# Recognition of an HD/PDEase domain by a helical minibinder

The target is an HD/PDEase domain-containing protein from Flavobacteriaceae. Its binding site is built from helices and adjoining loops, and mixes aromatic and aliphatic side chains with charged ones.

Target sequence: MNTELIIKTEKHCKKLLKNGRCRSLQFHNYRHTAEVAHNANFLAQKSNLTDVEREMVVIAAYFHDVGNIEITIGHEKLSCTIAREFLQKQNFPEEKIKIVESTILSTEMGREPTNLLEKILNDADLSHLGMTTFSERNRLLRREWETFLDMTFTDEEWIKLNVKFLNEHHFYTEAAKTAFENQKKQNLTYLK

Starting minibinder, 82 residues: SMTLDEREMSLDSKGLFYLILSYAWRTYGRKEMAGKGELSEAEKKHEYMQLMIERLAAMTEEEQREVIRTLFREFLDDIRRQ

Co-folded model of the target and the binder:
């Protein structure tokens, strides 16, 4: 894996997310992006990806939400544009840029991940459901949605939404099931 | 071993937004997509979700907020009746 390119990627995305509207988002900020990139790297290693494949999914993870600096809905296409411009300046090969773009786009609503990189990124994006930090992350997500919608959920409403979502959610990869499934079940129990 | 419905639910990387769009699909989208006879139910749902993303992305932020808030209120009312 090209360590210099990954460091440049992390620094670039951190700057974008800390200087844009995402700076004020309580869940979808740089902390989320860093968490997703870390977990994507972990899942890639546990799934025996090559160093080249791992590099692409980690780059995709760093860029996947950067479109949120401009728009909330449909940000994935903007994320791809931002990623392509950066990677072209780094002389990243065109065929790999296309794989990074397809991996980012797989996180868009209404799309099905079709390969292991896409499945890994989608699992990493929702890894917080199966982490011990779930309650804290969930509280931040609640505030982000309440702010966006200019409304207040009751605790009962928020619990029902999250119970329904956790019951409908499934991890794609065996690596993610091994790493996150048991804690996700515990987190679901705590929601009661 | 997984049913089609189980695979559709596993597609959601956006959390609560998936639930809202799934509600919109069940409530409005099935009728809207009825004329696409060669598509499976799963294909119609995915196409409808893509269409909804495109429609929302073309709106102002205030318009997006109002549509999503309306869908949330309807969905929450639907959950209460269950």
């Amino acid at each position: 894996m090209n360590t210099e390119l990954i460091i440049k990627t992390e620094k670039h995305c951190k700057k974008l997310l800390k200087n844009g509207r995402c700076r004020s988002l309580q869940f979808h900020n740089y902390r989320h992006t860093a968490e997703v990139a870390h977990n994507a790297n972990f899942l890639a290693q546990k799934s025996n990806l090559t160093d080249v494949e791992r590099e692409m999914v980690v780059i995709a993870a760093y860029f996947h939400d950067v479109g949120n600096i401009e728009i909330t809905i449909g940000h994935e296409k903007l994320s791809c544009t931002i990623a392509r411009e950066f990677l072209q300046k780094q002389n990243f090969p065109e065929e790999k840029i296309k794989i990074v773009e397809s991996t980012i786009l797989s996180t868009e609503m209404g799309r099905e991940p079709t390969n292991l990189l896409e499945k890994i990124l989608n699992d990493a994006d929702l890894s917080h459901l199966g982490m011990t930090t779930f309650s804290e992350r969930n509280r931040l997500l609640r505030r982000e949605w309440e702010t966006f919608l200019d409304m207040t959920f009751t605790d009962e409403e928020w619990i029902k939404l999250n119970v329904k979502f956790l019951n409908e959610h499934h991890f794609y990869t065996e690596a993610a099931k091994t790493a996150f499934e048991n804690q996700k079940k515990q987190n679901l129990t705590y929601l009661k | 071993s997984m049913t089609l419905d189980e695979r559709e639910m596993s597609l959601d990387s956006k959390g609560l937004f998936y639930l809202i769009l799934s509600y919109a699909w069940r409530t409005y989208g099935r009728k809207e997509m009825a004329g696409k006879g060669e598509l499976s139910e799963a294909e119609k749902k995915h196409e409808y979700m893509q269409l909804m993303i495109e429609r929302l992305a073309a709106m102002t932020e205030e318009e997006q907020r109002e549509v999503i808030r309306t869908l949330f209120r309807e969905f929450l009312d639907d959950i209460r009746r269950q």

All structures and effects described here come from computation, not from experiment.

In the starting design, the binder's second helix lays L16 and F17 against target W145. Its third helix meets the target loops bearing I73 and M109, and its fourth runs along target F148, L149, F153 and L161.

## 1. I68M and R80D

After I68M and R80D, the predicted affinity for the target is about the same. In the binder's fourth helix, M68 keeps target F148 but exchanges I73 and L149 for W145. Reversing the charge at position 80 replaces a salt bridge to target E157 with one to K160. The binder settles differently, and these exchanges appear to balance. The starting design is retained.

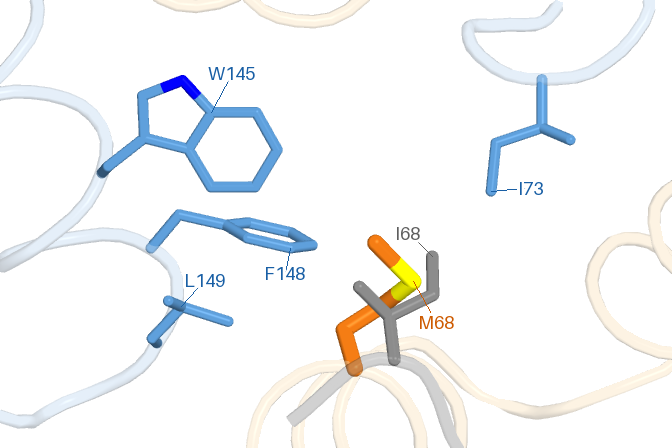
I68M beside target I73, W145, F148 and L149, with the old side chain gray, the new one orange and target residues blue. Here and below, any dashes link polar atoms that lie close in one sampled model; the text follows the consensus of the predictions, so the two can differ.

## 2. Q50W and R69N

As far as binding the target goes, Q50W with R69N is predicted to be strongly detrimental. Beforehand, binder Q50 and R69 hydrogen-bond to the backbone of target M109 and L149, respectively. The variant cannot be placed reliably on the target, so its contacts are unknown. Tryptophan may be too bulky, or asparagine too short, to preserve those bonds. Both mutations are discarded.

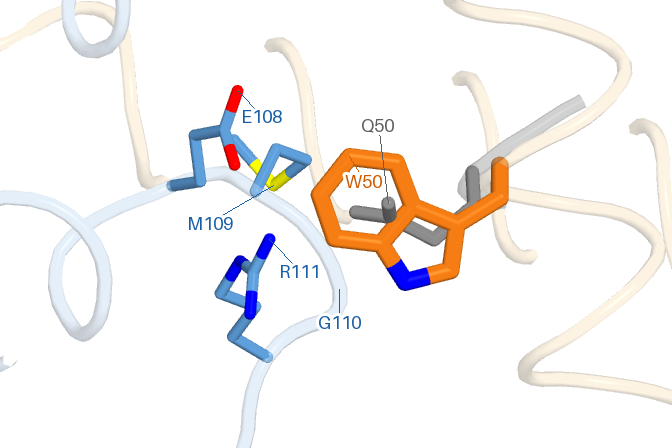
Q50W with target E108, M109, G110 and R111.

## 3. S13Q

Applied to this binder, S13Q is predicted to be neutral for binding. S13, in the second helix, has no consistent partner, whereas the longer glutamine reaches target T72 and W145. The binder also moves, and its M49 leaves target G110, which may offset the gain. The starting design stays.

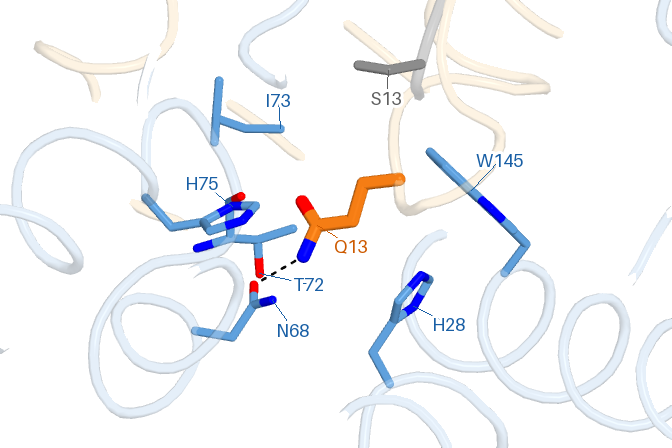
S13Q near target T72, I73 and W145, with the old binder superimposed on the new pose.

## 4. R7F and L11P

After R7F and L11P, the predicted affinity is much higher. Neither original residue engages the target consistently. F7, in the first helix, now lies against target E144, W145 and F148, while P11 in the following loop meets target H32. The phenyl ring plausibly suits this aromatic patch and proline may stiffen the loop, but their contributions cannot be separated.

The binder repositions, giving up some contact with target M109. Its L4 reaches target F148, S10 hydrogen-bonds to target E144, and D12 pairs with target R137. This becomes the best design so far.

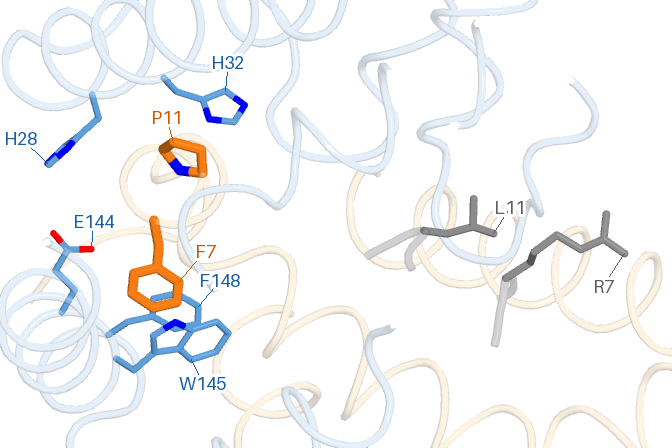
R7F and L11P with target H32, E144, W145 and F148, the old binder overlaid on the new pose.

## 5. S10R and H46N

For binding the target, S10R with H46N is predicted to be detrimental. In the binder's loop, R10 turns a hydrogen bond with target E144 into a salt bridge, but the complex rearranges and binder D12 loses its bridge to target R137. In the third helix, N46 retains target G110 while losing histidine's hydrogen bond to E108 and contact with R111. The new ion pair apparently fails to repay these losses, and variant 4 stands.

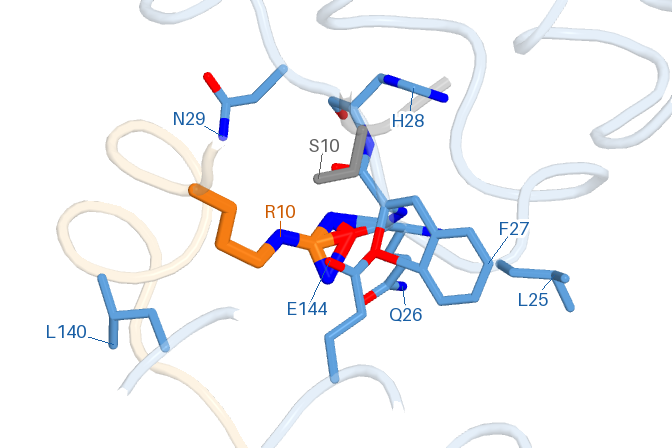
S10R near target H28, L140 and E144, with the old binder superimposed on the new pose.

## 6. R80D

Applied alone to variant 4, R80D is predicted to be neutral. Here binder R80 has no lasting partner, and aspartate gains a salt bridge to target K160, while neighboring binder I79 loses its contact with that lysine. An ion pair near the rim may be worth little because water competes for both charges. The mutation is not kept.

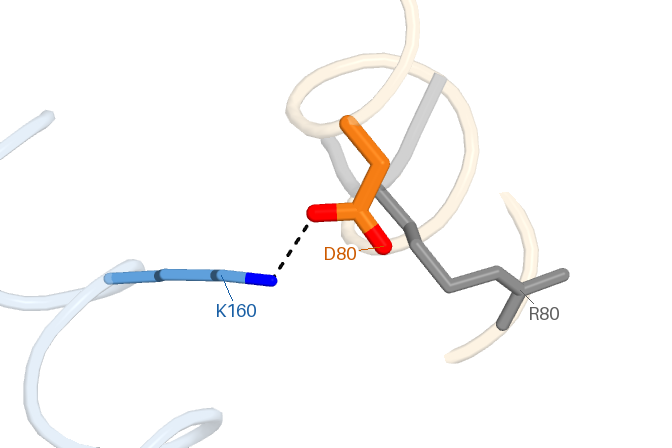
R80D beside target K160.

## 7. M9H and I68M

After M9H and I68M, the computed affinity is essentially unchanged. Binder M9, in the first helix, rests against target R21, L25, N29 and N68; histidine covers less of this surface but hydrogen-bonds to R21 and N68. Binder M68 keeps target W145 and F148 and releases L149. Polar bonds may compensate for lost packing, and variant 4 remains the best design so far.

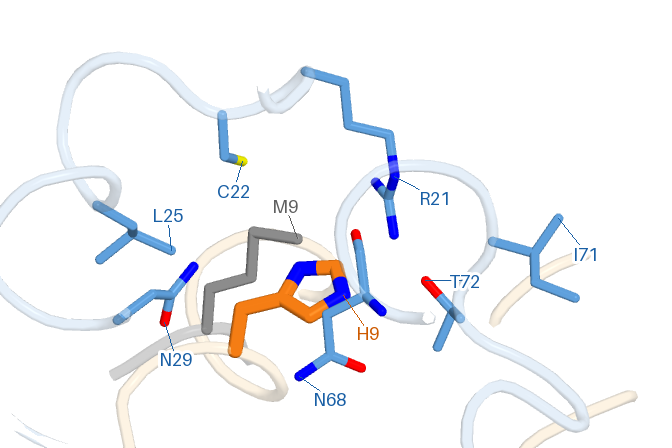
M9H among target R21, L25, N29 and N68.

## 8. F17V and Q50E

Where binding is concerned, F17V with Q50E is predicted to be severely detrimental. V17, in the second helix, still meets target M109 and W145, though with a smaller side chain. Binder E50 loses glutamine's hydrogen bond to the target M109 backbone and, despite a salt bridge to target K77, sits near the similarly charged E108.

Glutamate cannot donate a hydrogen bond as an amide does, so that loss and repulsion are plausible causes, although reduced bulk at position 17 may contribute. Neither mutation is kept.

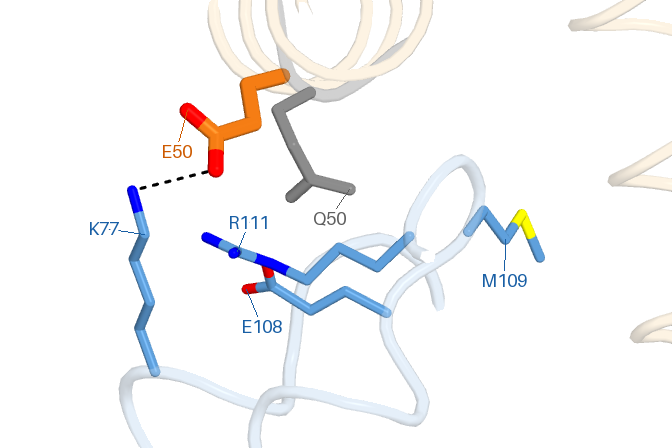
Q50E with target K77, E108, M109 and R111.

## 9. E8L and F72V

Applied together, E8L and F72V are predicted to be beneficial for binding. In the first helix, E8 lies against target T72 and I73, whereas leucine meets W145. In the fourth, F72 spans target W145, L149, F153 and L161, whereas valine touches only F153. Binder L16 also gains target N162 and F165.

Leucine may take over the tryptophan surface that phenylalanine vacates, though neither mutation is tested alone. Both are carried forward into the best design so far.

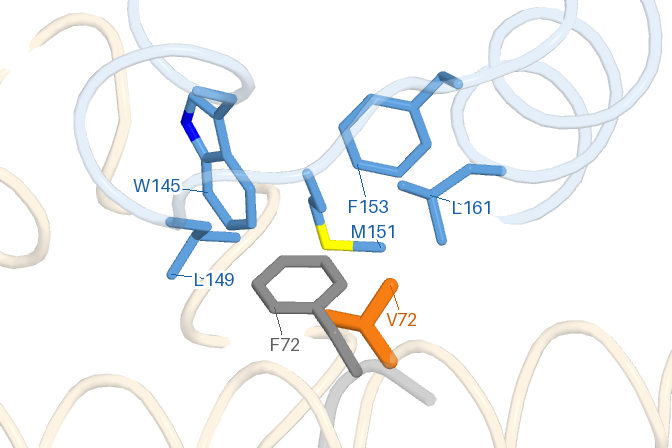
F72V with target W145, L149, F153 and L161.

## 10. D5L

After D5L, the predicted affinity is higher. This first-helix position gives up a hydrogen bond to target T72 for nonpolar contact with I73. Elsewhere, binder F7 reaches target L141 and binder R26 forms a salt bridge with target E168. Leucine is probably easier to bury beside an isoleucine than a carboxylate, which must shed tightly held water. This variant becomes the best design so far.

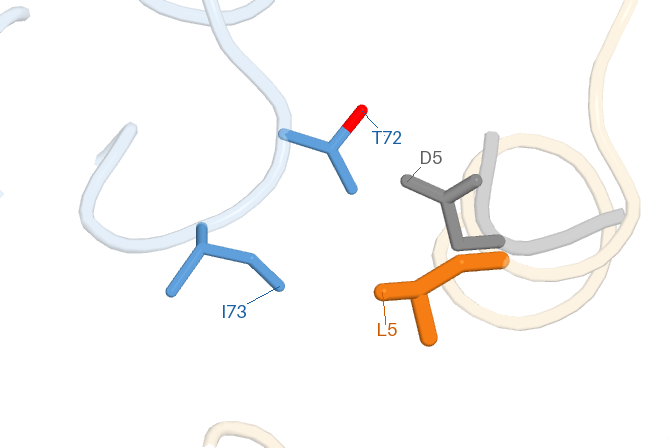
D5L beside target T72 and I73.

## 11. M2N

As far as binding goes, M2N is predicted to be neutral. Near the binder's amino terminus, methionine touches target L25 and F148, while asparagine finds no regular partner. Binder T3 comes to rest on F148 instead, suggesting that this end of the chain can adjust to cover the loss. Variant 10 is retained.

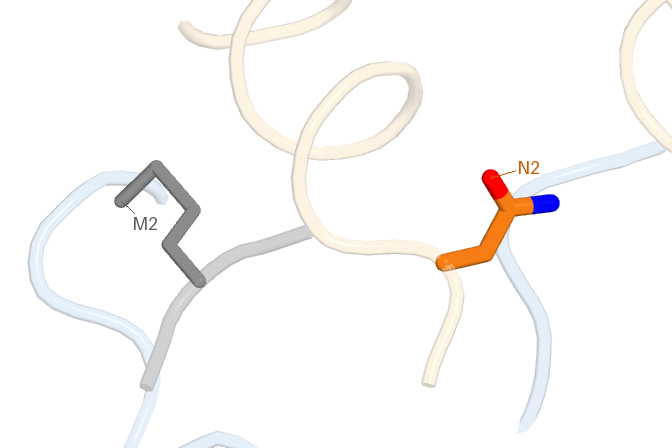
M2N with the old binder overlaid on the new pose and no target residue near enough to draw.

## 12. D12R and R65V

Applied to this binder, D12R and R65V are expected to leave binding about the same. The loop's D12 pairs with target R137, whereas arginine pairs with target E144 and leans on L141. With both charges nearby, the target seems able to accommodate either sign. In the fourth helix, V65 keeps target L149 but loses the hydrogen bond to the F148 backbone. The pair is not adopted.

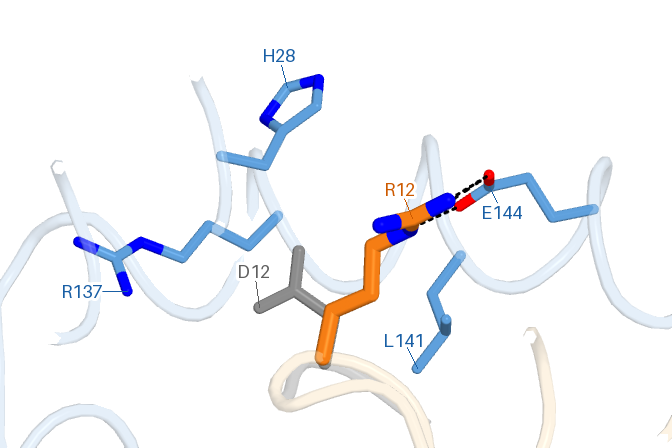
D12R with target R137, L141 and E144.

## 13. E6D and F75T

After E6D and F75T, the modelled affinity is about the same. The shorter acid in the first helix preserves the salt bridge to target R21, touches L25 and hydrogen-bonds to T72. In the fourth helix, T75 keeps target L161 but no longer reaches K164. Modest gains and losses may cancel, leaving variant 10 in place.

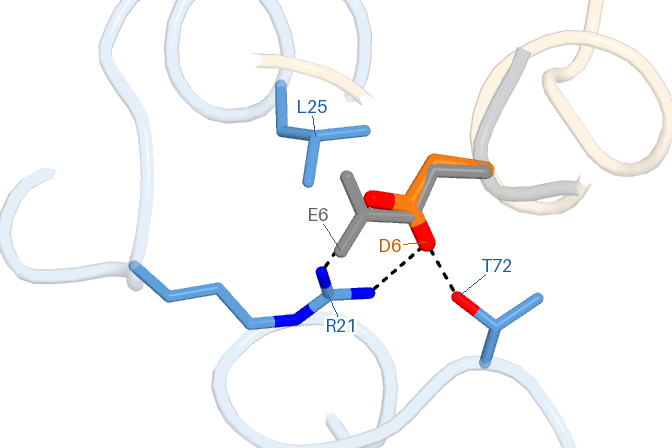
E6D with target R21, L25 and T72.

## 14. I53L

For binding the target, I53L is computed to be neutral. Isoleucine in the third helix touches target I73 and M109, while leucine touches only I73. Binder M9 picks up contact with M109, so the change in branching appears merely to redistribute nonpolar packing. The mutation is not carried forward.

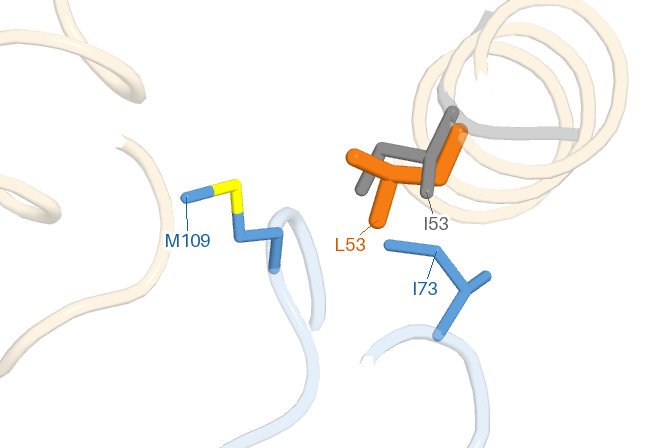
I53L beside target I73 and M109.

## 15. F75Y

Applied to variant 10, F75Y is predicted to be neutral. Tyrosine preserves the ring's contacts with target L161 and K164 and adds a hydrogen bond to target E168. That bond probably replaces comparable ones with water, yielding little net advantage. The binder keeps F75.

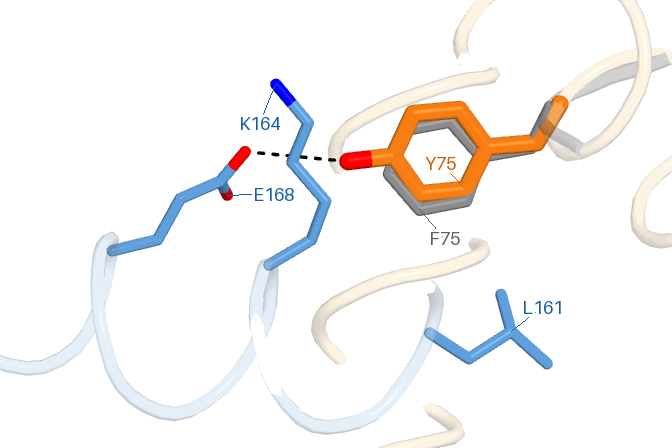
F75Y with target L161, K164 and E168.

## 16. R73M and F75Q

After R73M and F75Q, the expected affinity is much as before. Position 73, in the fourth helix, only grazes the target, at M151 as arginine and at M151 and E157 as methionine. Binder Q75 merely brushes target L161 and K164, where phenylalanine lies firmly. Together with the threonine and tyrosine variants, this suggests that the ring is dispensable. Variant 10 stands.

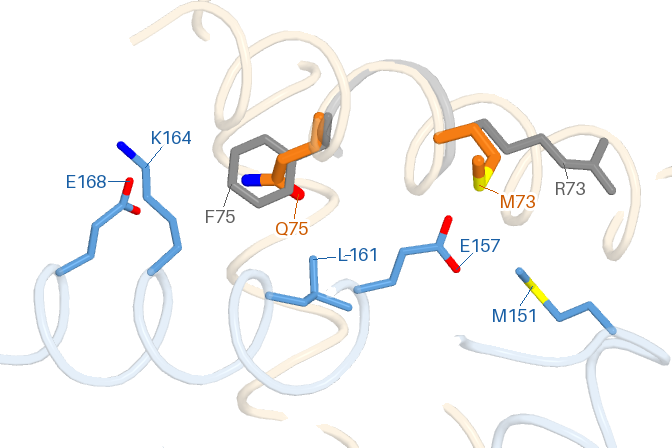
R73M and F75Q with target M151, E157, L161 and K164.

## 17. A42D

As far as binding the target goes, A42D is predicted to be neutral. Alanine in the third helix skims target G110 and E112, and aspartate comes into contact with the likewise negative E112. Any repulsion seems mild, perhaps because solvent screens charges at the edge of the interface. The mutation is not kept.

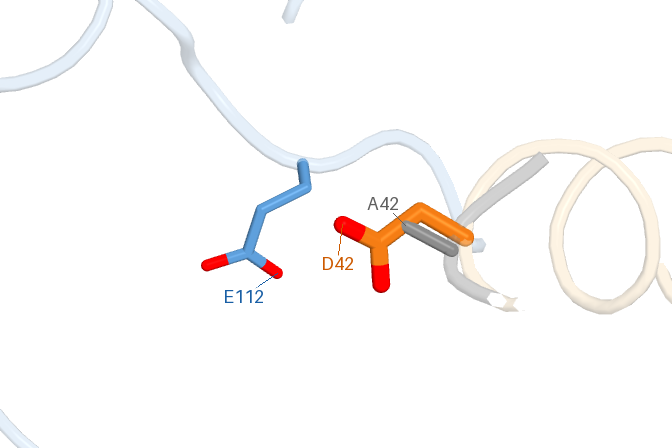
A42D beside target E112.

## 18. S13N and M49I

Applied together, S13N and M49I are predicted to be neutral for binding. In the best design so far, binder S13 touches and hydrogen-bonds to target W145, and asparagine does the same. In the third helix, I49 keeps target M109 but loses G110. Both replacements conserve the general chemistry of their positions, which may explain the tolerance. Neither is adopted.

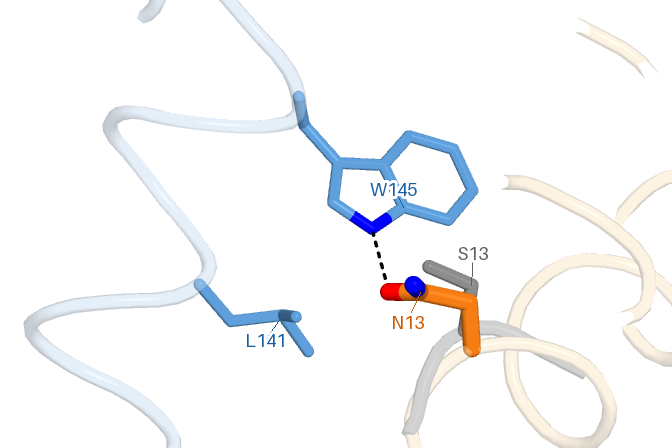
S13N with target L141 and W145.

## What the target wants from a binder

The best design overall is variant 10, which carries D5L, R7F, E8L, L11P and F72V and is predicted to bind far better than the starting design.

Final sequence: SMTLLEFLMSPDSKGLFYLILSYAWRTYGRKEMAGKGELSEAEKKHEYMQLMIERLAAMTEEEQREVIRTLVREFLDDIRRQ

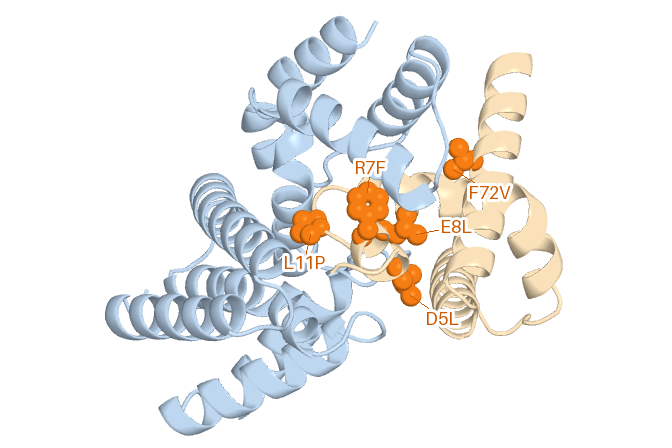
The final complex, with the target pale blue, the binder pale orange and side chains that differ from the start as orange spheres.

The predictions favor a hydrophobic face on the binder's first helix: leucine at position 5 against target I73, phenylalanine at 7 against target L141, W145 and F148, and leucine at 8 against W145. Proline at 11 and valine at 72 accompany this face, although only D5L shows its benefit in isolation. Binder L16, F17 and L19 extend the nonpolar surface across target M109, W145, W158 and F165.

Around this core, the predictions favor keeping binder H46 and Q50, which hydrogen-bond to the target loop at E108 and M109. Bulky or acidic residues at 50 and asparagine at 46 are best avoided, with the caveat that their companion mutations, R69N, F17V and S10R, may share or bear the blame. Binder positions 2, 42, 75 and 80 are permissive, and an extra hydrogen bond or salt bridge at the periphery brings no clear predicted gain. The favored binder covers the target's hydrophobic surface while preserving its hydrogen bonds to the neighboring loop.